# Reading the interface between a nanobody and ABR248Wp

The surface this nanobody covered on ABR248Wp, a protein from Eremothecium, was built largely from methionine-rich helices and neighbouring loops. Every structure and binding effect described here was computed, and none was measured.

Target sequence: MGLLKINYQARMKVIIVTGASRGIGAATVDRLCSTPEVVVVGVARAETKLQELKARHGKKFDYVVGDVTDERVVQAVIDKVSSGYGRLDAVVANAGVAGHERIEDADIKEWRRLFEINLFSVVNLASKALPLLRKSQGAFLVVSSMLSQMGVPAVATYASSKIALNHFAMILAMEEPEIRTIALDPGVAQTDMLTDGLNAADQAAGTQDNAAREMMRHVRVASPDEPGTVLAALAAKGIPEELNGKFVVYDSEELAAYTKL

Starting nanobody: QVQLQESGGGLVQAGGSLRLSCAASGRTSGIHYLAWFRQTPGKEREFVAAIRWIGGELLYADSVKGRLTISRGNAKNTVSLQMNVLKPDDTAVYYCAAVEVFSGKVKAYWGQGTQVTVSS

Predicted structure:
Amino acid sequence: MGLLKINYQARMKVIIVTGASRGIGAATVDRLCSTPEVVVVGVARAETKLQELKARHGKKFDYVVGDVTDERVVQAVIDKVSSGYGRLDAVVANAGVAGHERIEDADIKEWRRLFEINLFSVVNLASKALPLLRKSQGAFLVVSSMLSQMGVPAVATYASSKIALNHFAMILAMEEPEIRTIALDPGVAQTDMLTDGLNAADQAAGTQDNAAREMMRHVRVASPDEPGTVLAALAAKGIPEELNGKFVVYDSEELAAYTKL
Amino acid sequence: QVQLQESGGGLVQAGGSLRLSCAASGRTSGIHYLAWFRQTPGKEREFVAAIRWIGGELLYADSVKGRLTISRGNAKNTVSLQMNVLKPDDTAVYYCAAVEVFSGKVKAYWGQGTQVTVSS
């Protein structure tokens, strides 16, 4: 009995997912909760959506309702993991918002809000999670964006927050030898921008780019399940050493082993 | 502005092969896709194949699947179009394009084109 309890608890994995109520976050939760010996603690503002996930996954899913920018919410998540499960194996820092405005029209209050959500909440969560992650030799995954690598007008706030996340993940890996990190482009943020472009192009009469607009109809719109499965696999199986601290696109060949969980 | 230079066109017999190349230079930081299009006289340019610049997602028109393959070239900022089992209907001017997607708009920047002629 005692040896079986020790082995059972040593095999259980506990994973925090922020932005858990929709999109990639919800898909990540669904995949993790379908995996034996994995428990997820979700964080999101939408209580009804979190209740739906709880109803679907039962004991495999627990949650805290709140905003990741609220330090009390982040502390409550850490406390629930610590007191309820006694371990933390991974964090999927997925909560985020998009921003779209030209720099000449910048609203500094919106810049602050976006950075609070996309960057500062992740820093706060990481700092509070580290004691538990060290013990488990765990993983810290940040959801980034390919826009961090591109010069695209009107995405300065969003892209700046995501390039900062990439660098944060790299430094965290350097500081914490027991922990691995990755910054992942889930493709979905670019897909949202592409979808908006397709809708506007369909309505833009007289454009000289009809051929390019037709090309965009061939773009595969990945469901949240695709990047969600990659995040779930990295969280549950661990980040490979060669990707530690790096920015990677979810559908790259380097992640071929992580397309299933 | 991005500049695009195609090469590799020419005359080939039906059933034969050609490899087209496109080099991108200048302002490349906004490129979302590099793509191949083709155009016959009197018709609009039609999409052939594209590669997403970051991450490498591949797109193909239905008419060319299995015969034409887009890939990154050996040189920096290049893409290639391998064209196999060519048909007379593949005769066209082939254009490389840099496709930018921004704020509800799709913008293409075009090369000068390279002629492919497939004899029967």

Residues are numbered sequentially along each chain, not by an antibody scheme. Each mutant was made from the best design so far, called the template, and compared with it.

## The three binding loops

The first mutant was S29Q/V99W. The nanobody's S29, in CDR1, shared a backbone hydrogen bond with target G151, while V99, in CDR3, rested against target A212 and M215. Predicted binding was about the same, and the template stayed. Glutamine kept the backbone bond and tryptophan also reached target A211, but nanobody F37 lost contact with A212 and M215, so gains and losses may have cancelled.

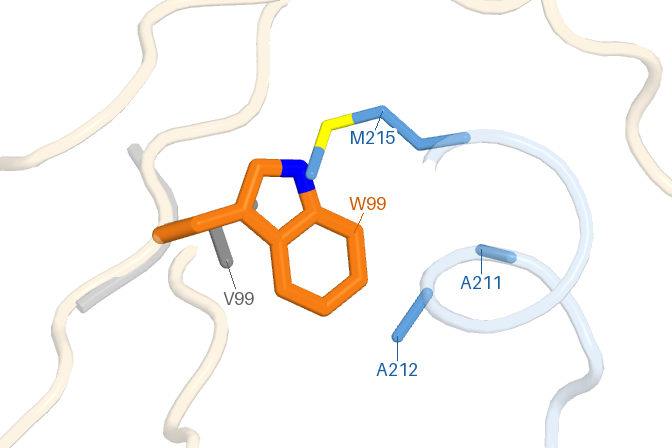
V99W beside target A211, A212 and M215, with the old side chain gray, the new one orange and target residues blue. Dashes in these pictures mark polar contacts in a single prediction; the text goes by what most predictions agree on, which may be fewer bonds.

R52Y/V99I paired another replacement of V99 with one in CDR2, where R52 lay against target M146 and formed a salt bridge with D251. This mutant was predicted to bind far worse and could not be placed reliably on the target. Losing the charge pair was a plausible cause, though neither replacement was tested alone.

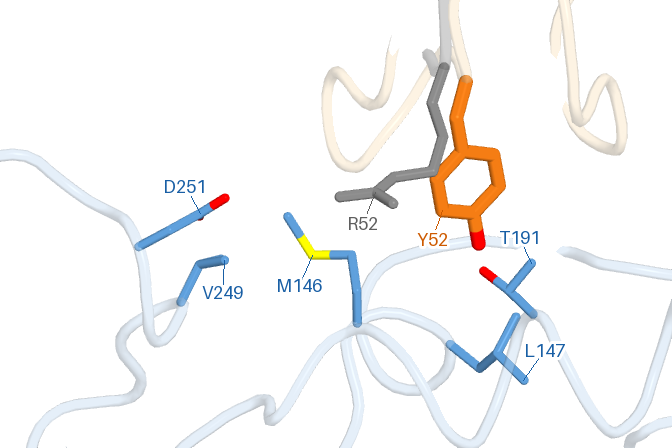
R52Y near target M146, V249 and D251.

R52T/F102W replaced the same arginine along with a CDR3 ring that touched target V152, P153 and A154. A weaker binder was expected, and its position was uncertain. Threonine could not form the salt bridge, and tryptophan may have been too bulky, but their effects could not be separated.

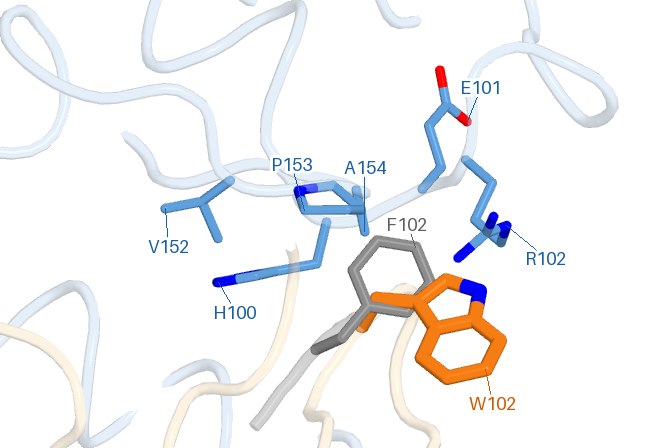
F102W beside target V152, P153 and A154.

Y33N changed the CDR1 tyrosine that sat against target M215, M216 and V219. The mutant was predicted to bind far worse, with no dependable binding geometry. A short, polar asparagine was probably a poor cover for these hydrophobic side chains.

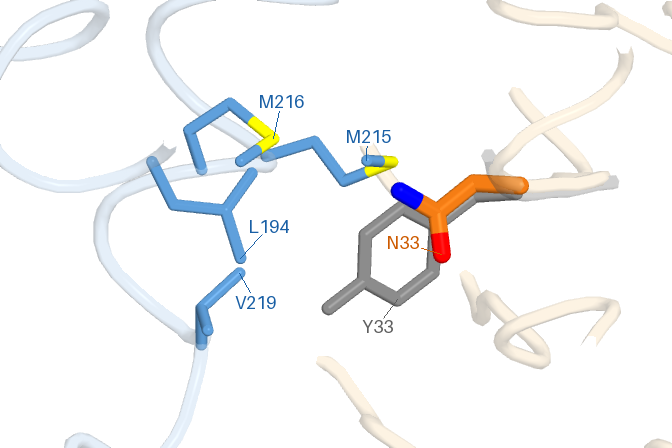
Y33N laid onto the template's pose, near target M215, M216 and V219.

F102L put leucine in place of the ring contacting target V152, P153 and A154. The result was expected to be a weaker binder. Its placement was unclear, but since leucine is also hydrophobic, the ring's size or flat shape may have mattered.

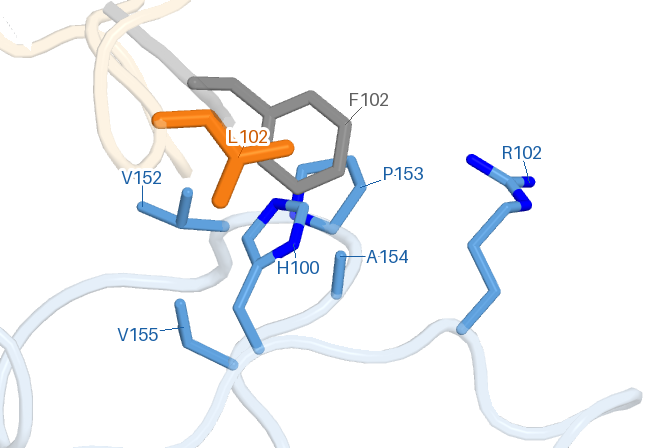
F102L with target V152, P153 and A154.

## CDR1 and the target loop around G151

S29P introduced proline at the nanobody position whose backbone bonded to target G151. Predicted binding hardly changed, and the replacement was not kept. Proline found no steady partner and the nanobody shifted: its R52 lost the salt bridge to target D251, while its R27 gained one to E104 and leaned on R102. The new contacts may have offset the lost ones.

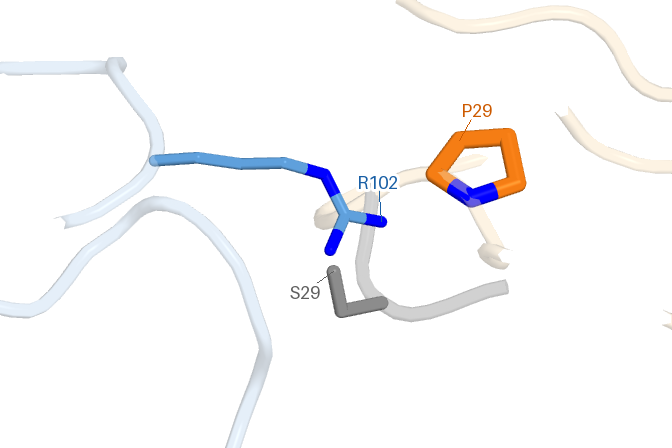
S29P near target R102, with the old binder laid onto the new pose.

Next door, G30S added a small side chain to a glycine that only grazed target M150 and G151. This mutant was predicted to bind better and became the template. Serine touched those residues just as lightly, and nanobody S103 stopped packing against target H100, so the contacts did not explain the gain. Serine may have made the loop less flexible.

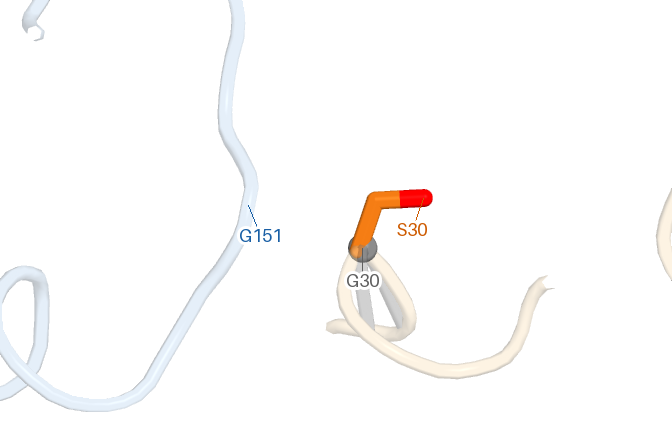
G30S beside target G151.

H32S/A108F altered a CDR1 histidine lying against target M146 and M150, and a CDR3 alanine with a backbone hydrogen bond to target D209. The pair was expected to make a far weaker binder, and no reliable arrangement emerged. Serine may have left the methionines uncovered, or phenylalanine may have crowded its neighbours.

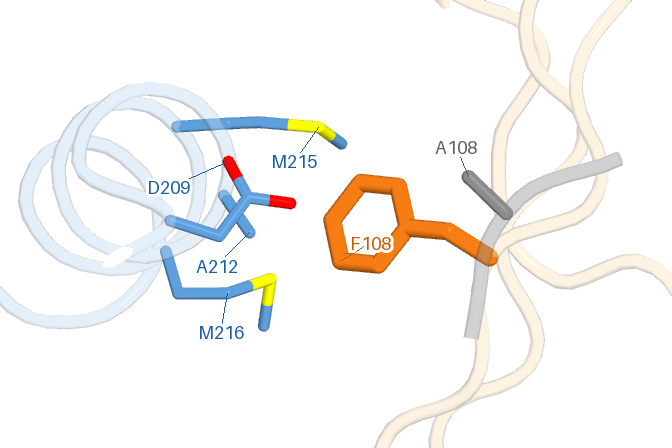
A108F near target D209, A212, M215 and M216.

## The turns of CDR2 and CDR3

G55A added a methyl group where CDR2 brushed target V249 and D251. Binding was predicted to be far worse, with the nanobody's position unresolved. Such faint contacts offered little explanation, but the turn may have needed a backbone shape that glycine adopts easily, or lacked room for a side chain.

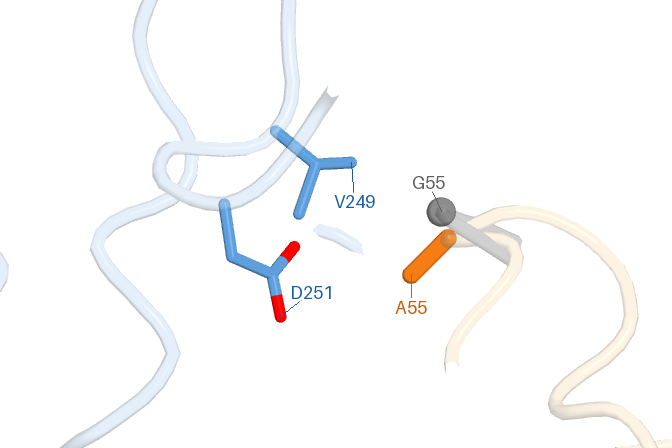
G55A laid onto the template's pose, beside target V249 and D251.

F102E placed an acid where the nanobody's ring now met target V152 and P153. A far weaker binder was expected, and it had no trustworthy pose. Holding a charge against these nonpolar residues would probably cost glutamate its surrounding water and return little.

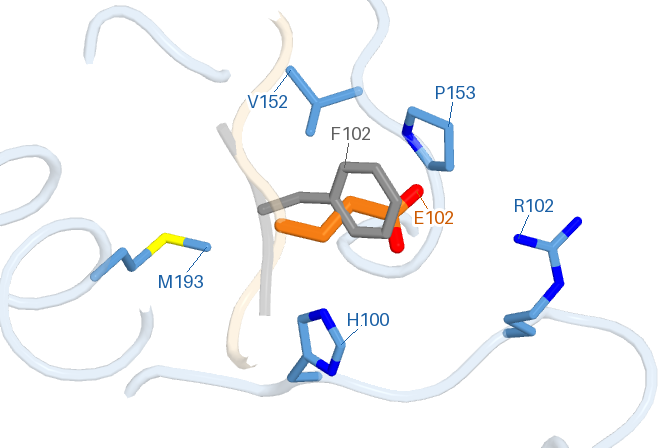
F102E near target V152, P153 and M193.

F102L exchanged that same ring for leucine, this time in the template carrying G30S. The mutant was predicted to bind worse. Leucine held on to target P153 but lost V152, suggesting that phenylalanine spanned this patch better than a smaller, branched side chain could.

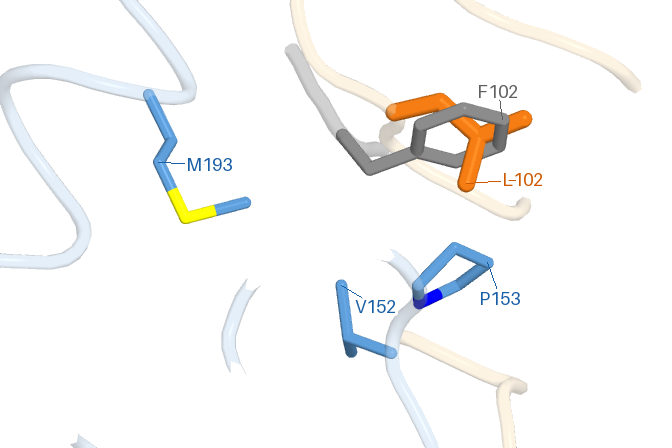
F102L beside target V152, P153 and M193.

L58K/K105R changed a residue in CDR2 and another in CDR3, neither in steady contact with the target. Together they were expected to give a stronger binder, and both joined G30S in the template. The new side chains had no lasting target contacts either. Elsewhere, nanobody I54 gained contact with target M150, and nanobody E57 lost its hydrogen bond to the backbone of target R220. The benefit may have been indirect and could not be assigned to either replacement.

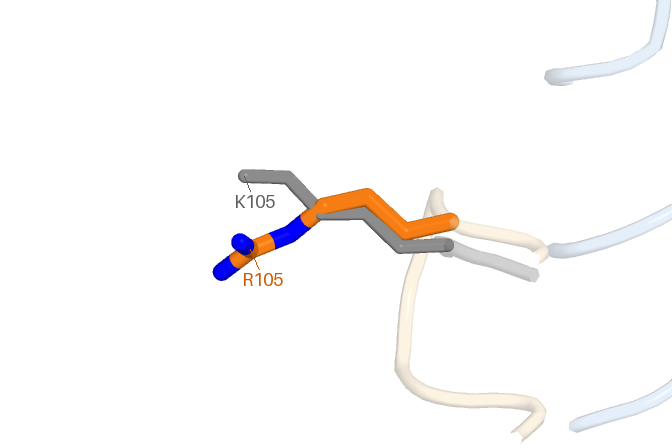
K105R, with no target residue close enough to be drawn.

## Where CDR1 and CDR2 met the methionines

H32N replaced the nanobody histidine, which in this template leaned on target Q190. Predicted binding was worse. Asparagine only skimmed target M150, and in CDR3, V106 lost contact with target R213 and A108 lost its bond to D209. The histidine ring may have helped seat the wider interface.

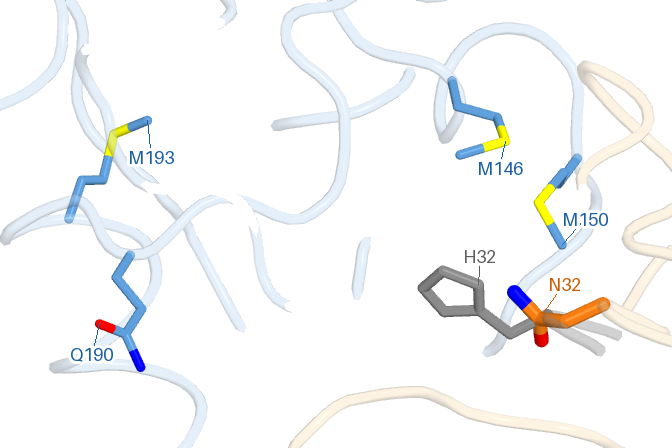
H32N among target M146, M150, Q190 and M193.

Y33R swapped the tyrosine resting on target M215 for a long, positively charged side chain. This was expected to be a far weaker binder, and it could not be positioned with confidence. The mostly hydrophobic surroundings probably offered the charge little compensation.

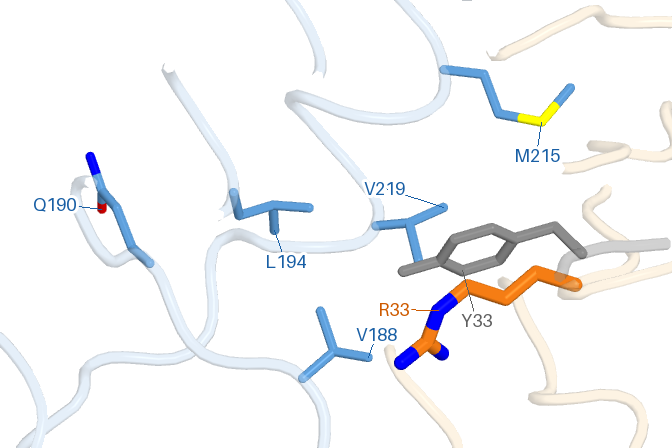
Y33R near target L194, M215 and V219.

I54G removed the CDR2 side chain nestled against target M146, Q149 and M150. The mutant was predicted to bind worse. Glycine made only glancing contact with target M146 and V249, and nanobody V99 and V106 lost contacts too. Isoleucine had likely supplied useful hydrophobic bulk.

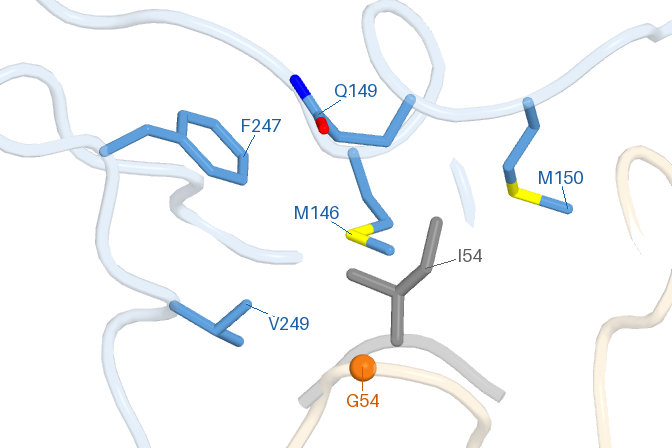
I54G beside target M146, Q149, M150 and V249.

Y33F took just the hydroxyl from the tyrosine on target M215. The prediction was for a far weaker binder. Phenylalanine nevertheless touched target M215, M216 and V219, so its packing did not explain the drop. Elsewhere, nanobody V101 lost target M193, while S103 gained a hydrogen bond to target H100. Taken with Y33N and Y33R, this suggested a need for tyrosine itself, although no hydrogen bond from its hydroxyl was identified.

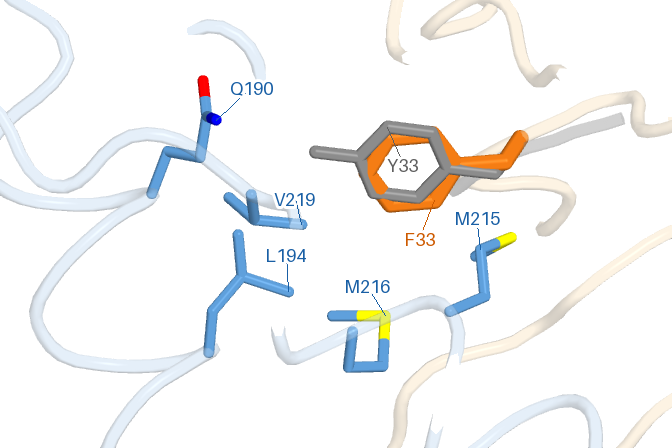
Y33F with target M215, M216 and V219.

S29F put an aromatic ring at the CDR1 position bonded through its backbone to target G151. This mutant was predicted to bind better and was kept. Phenylalanine preserved the bond and also lay against G151, while nanobody Y33 gained target V219 and I54 lost target M150. Glycine leaves its backbone exposed, and the ring probably used that surface for packing not seen with serine, glutamine or proline.

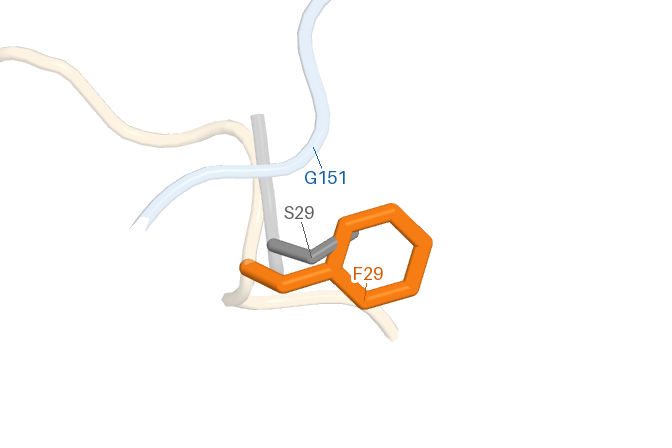
S29F beside target G151.

## The whole interface

The best design was S29F/G30S/L58K/K105R. It was predicted to bind far better than the starting nanobody, with moderate confidence in the modelled interface.

Final nanobody: QVQLQESGGGLVQAGGSLRLSCAASGRTFSIHYLAWFRQTPGKEREFVAAIRWIGGEKLYADSVKGRLTISRGNAKNTVSLQMNVLKPDDTAVYYCAAVEVFSGRVKAYWGQGTQVTVSS

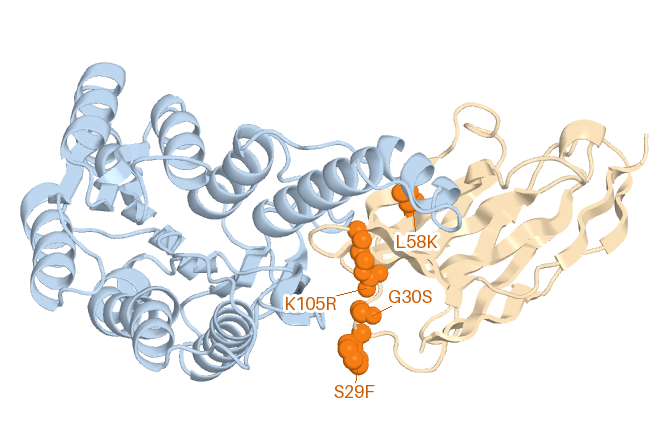
The final complex, with the target pale blue, the nanobody pale orange and side chains that differ from the start as orange spheres.

The predictions favored hydrophobic cover for the target stretch from A211 to V219, supplied by the nanobody's Y33, A50, L59, V99, V101 and V106, with framework residues F37, F47 and W110. Position 33 did best as tyrosine. Against target M146 to P153, the preferred nanobody residues were histidine at 32, isoleucine at 54 and phenylalanine at both 29 and 102. Nanobody R52 paired with target D251, though its contribution was never isolated. Serine at 30 and the K58/R105 pair were also favored, for reasons the contacts left open.

The changes to avoid, by these predictions, were putting a charge against the hydrophobic patches at nanobody positions 33 and 102, shrinking the side chains at 32, 54 or 102, removing the hydroxyl of Y33, and adding even a methyl group to G55.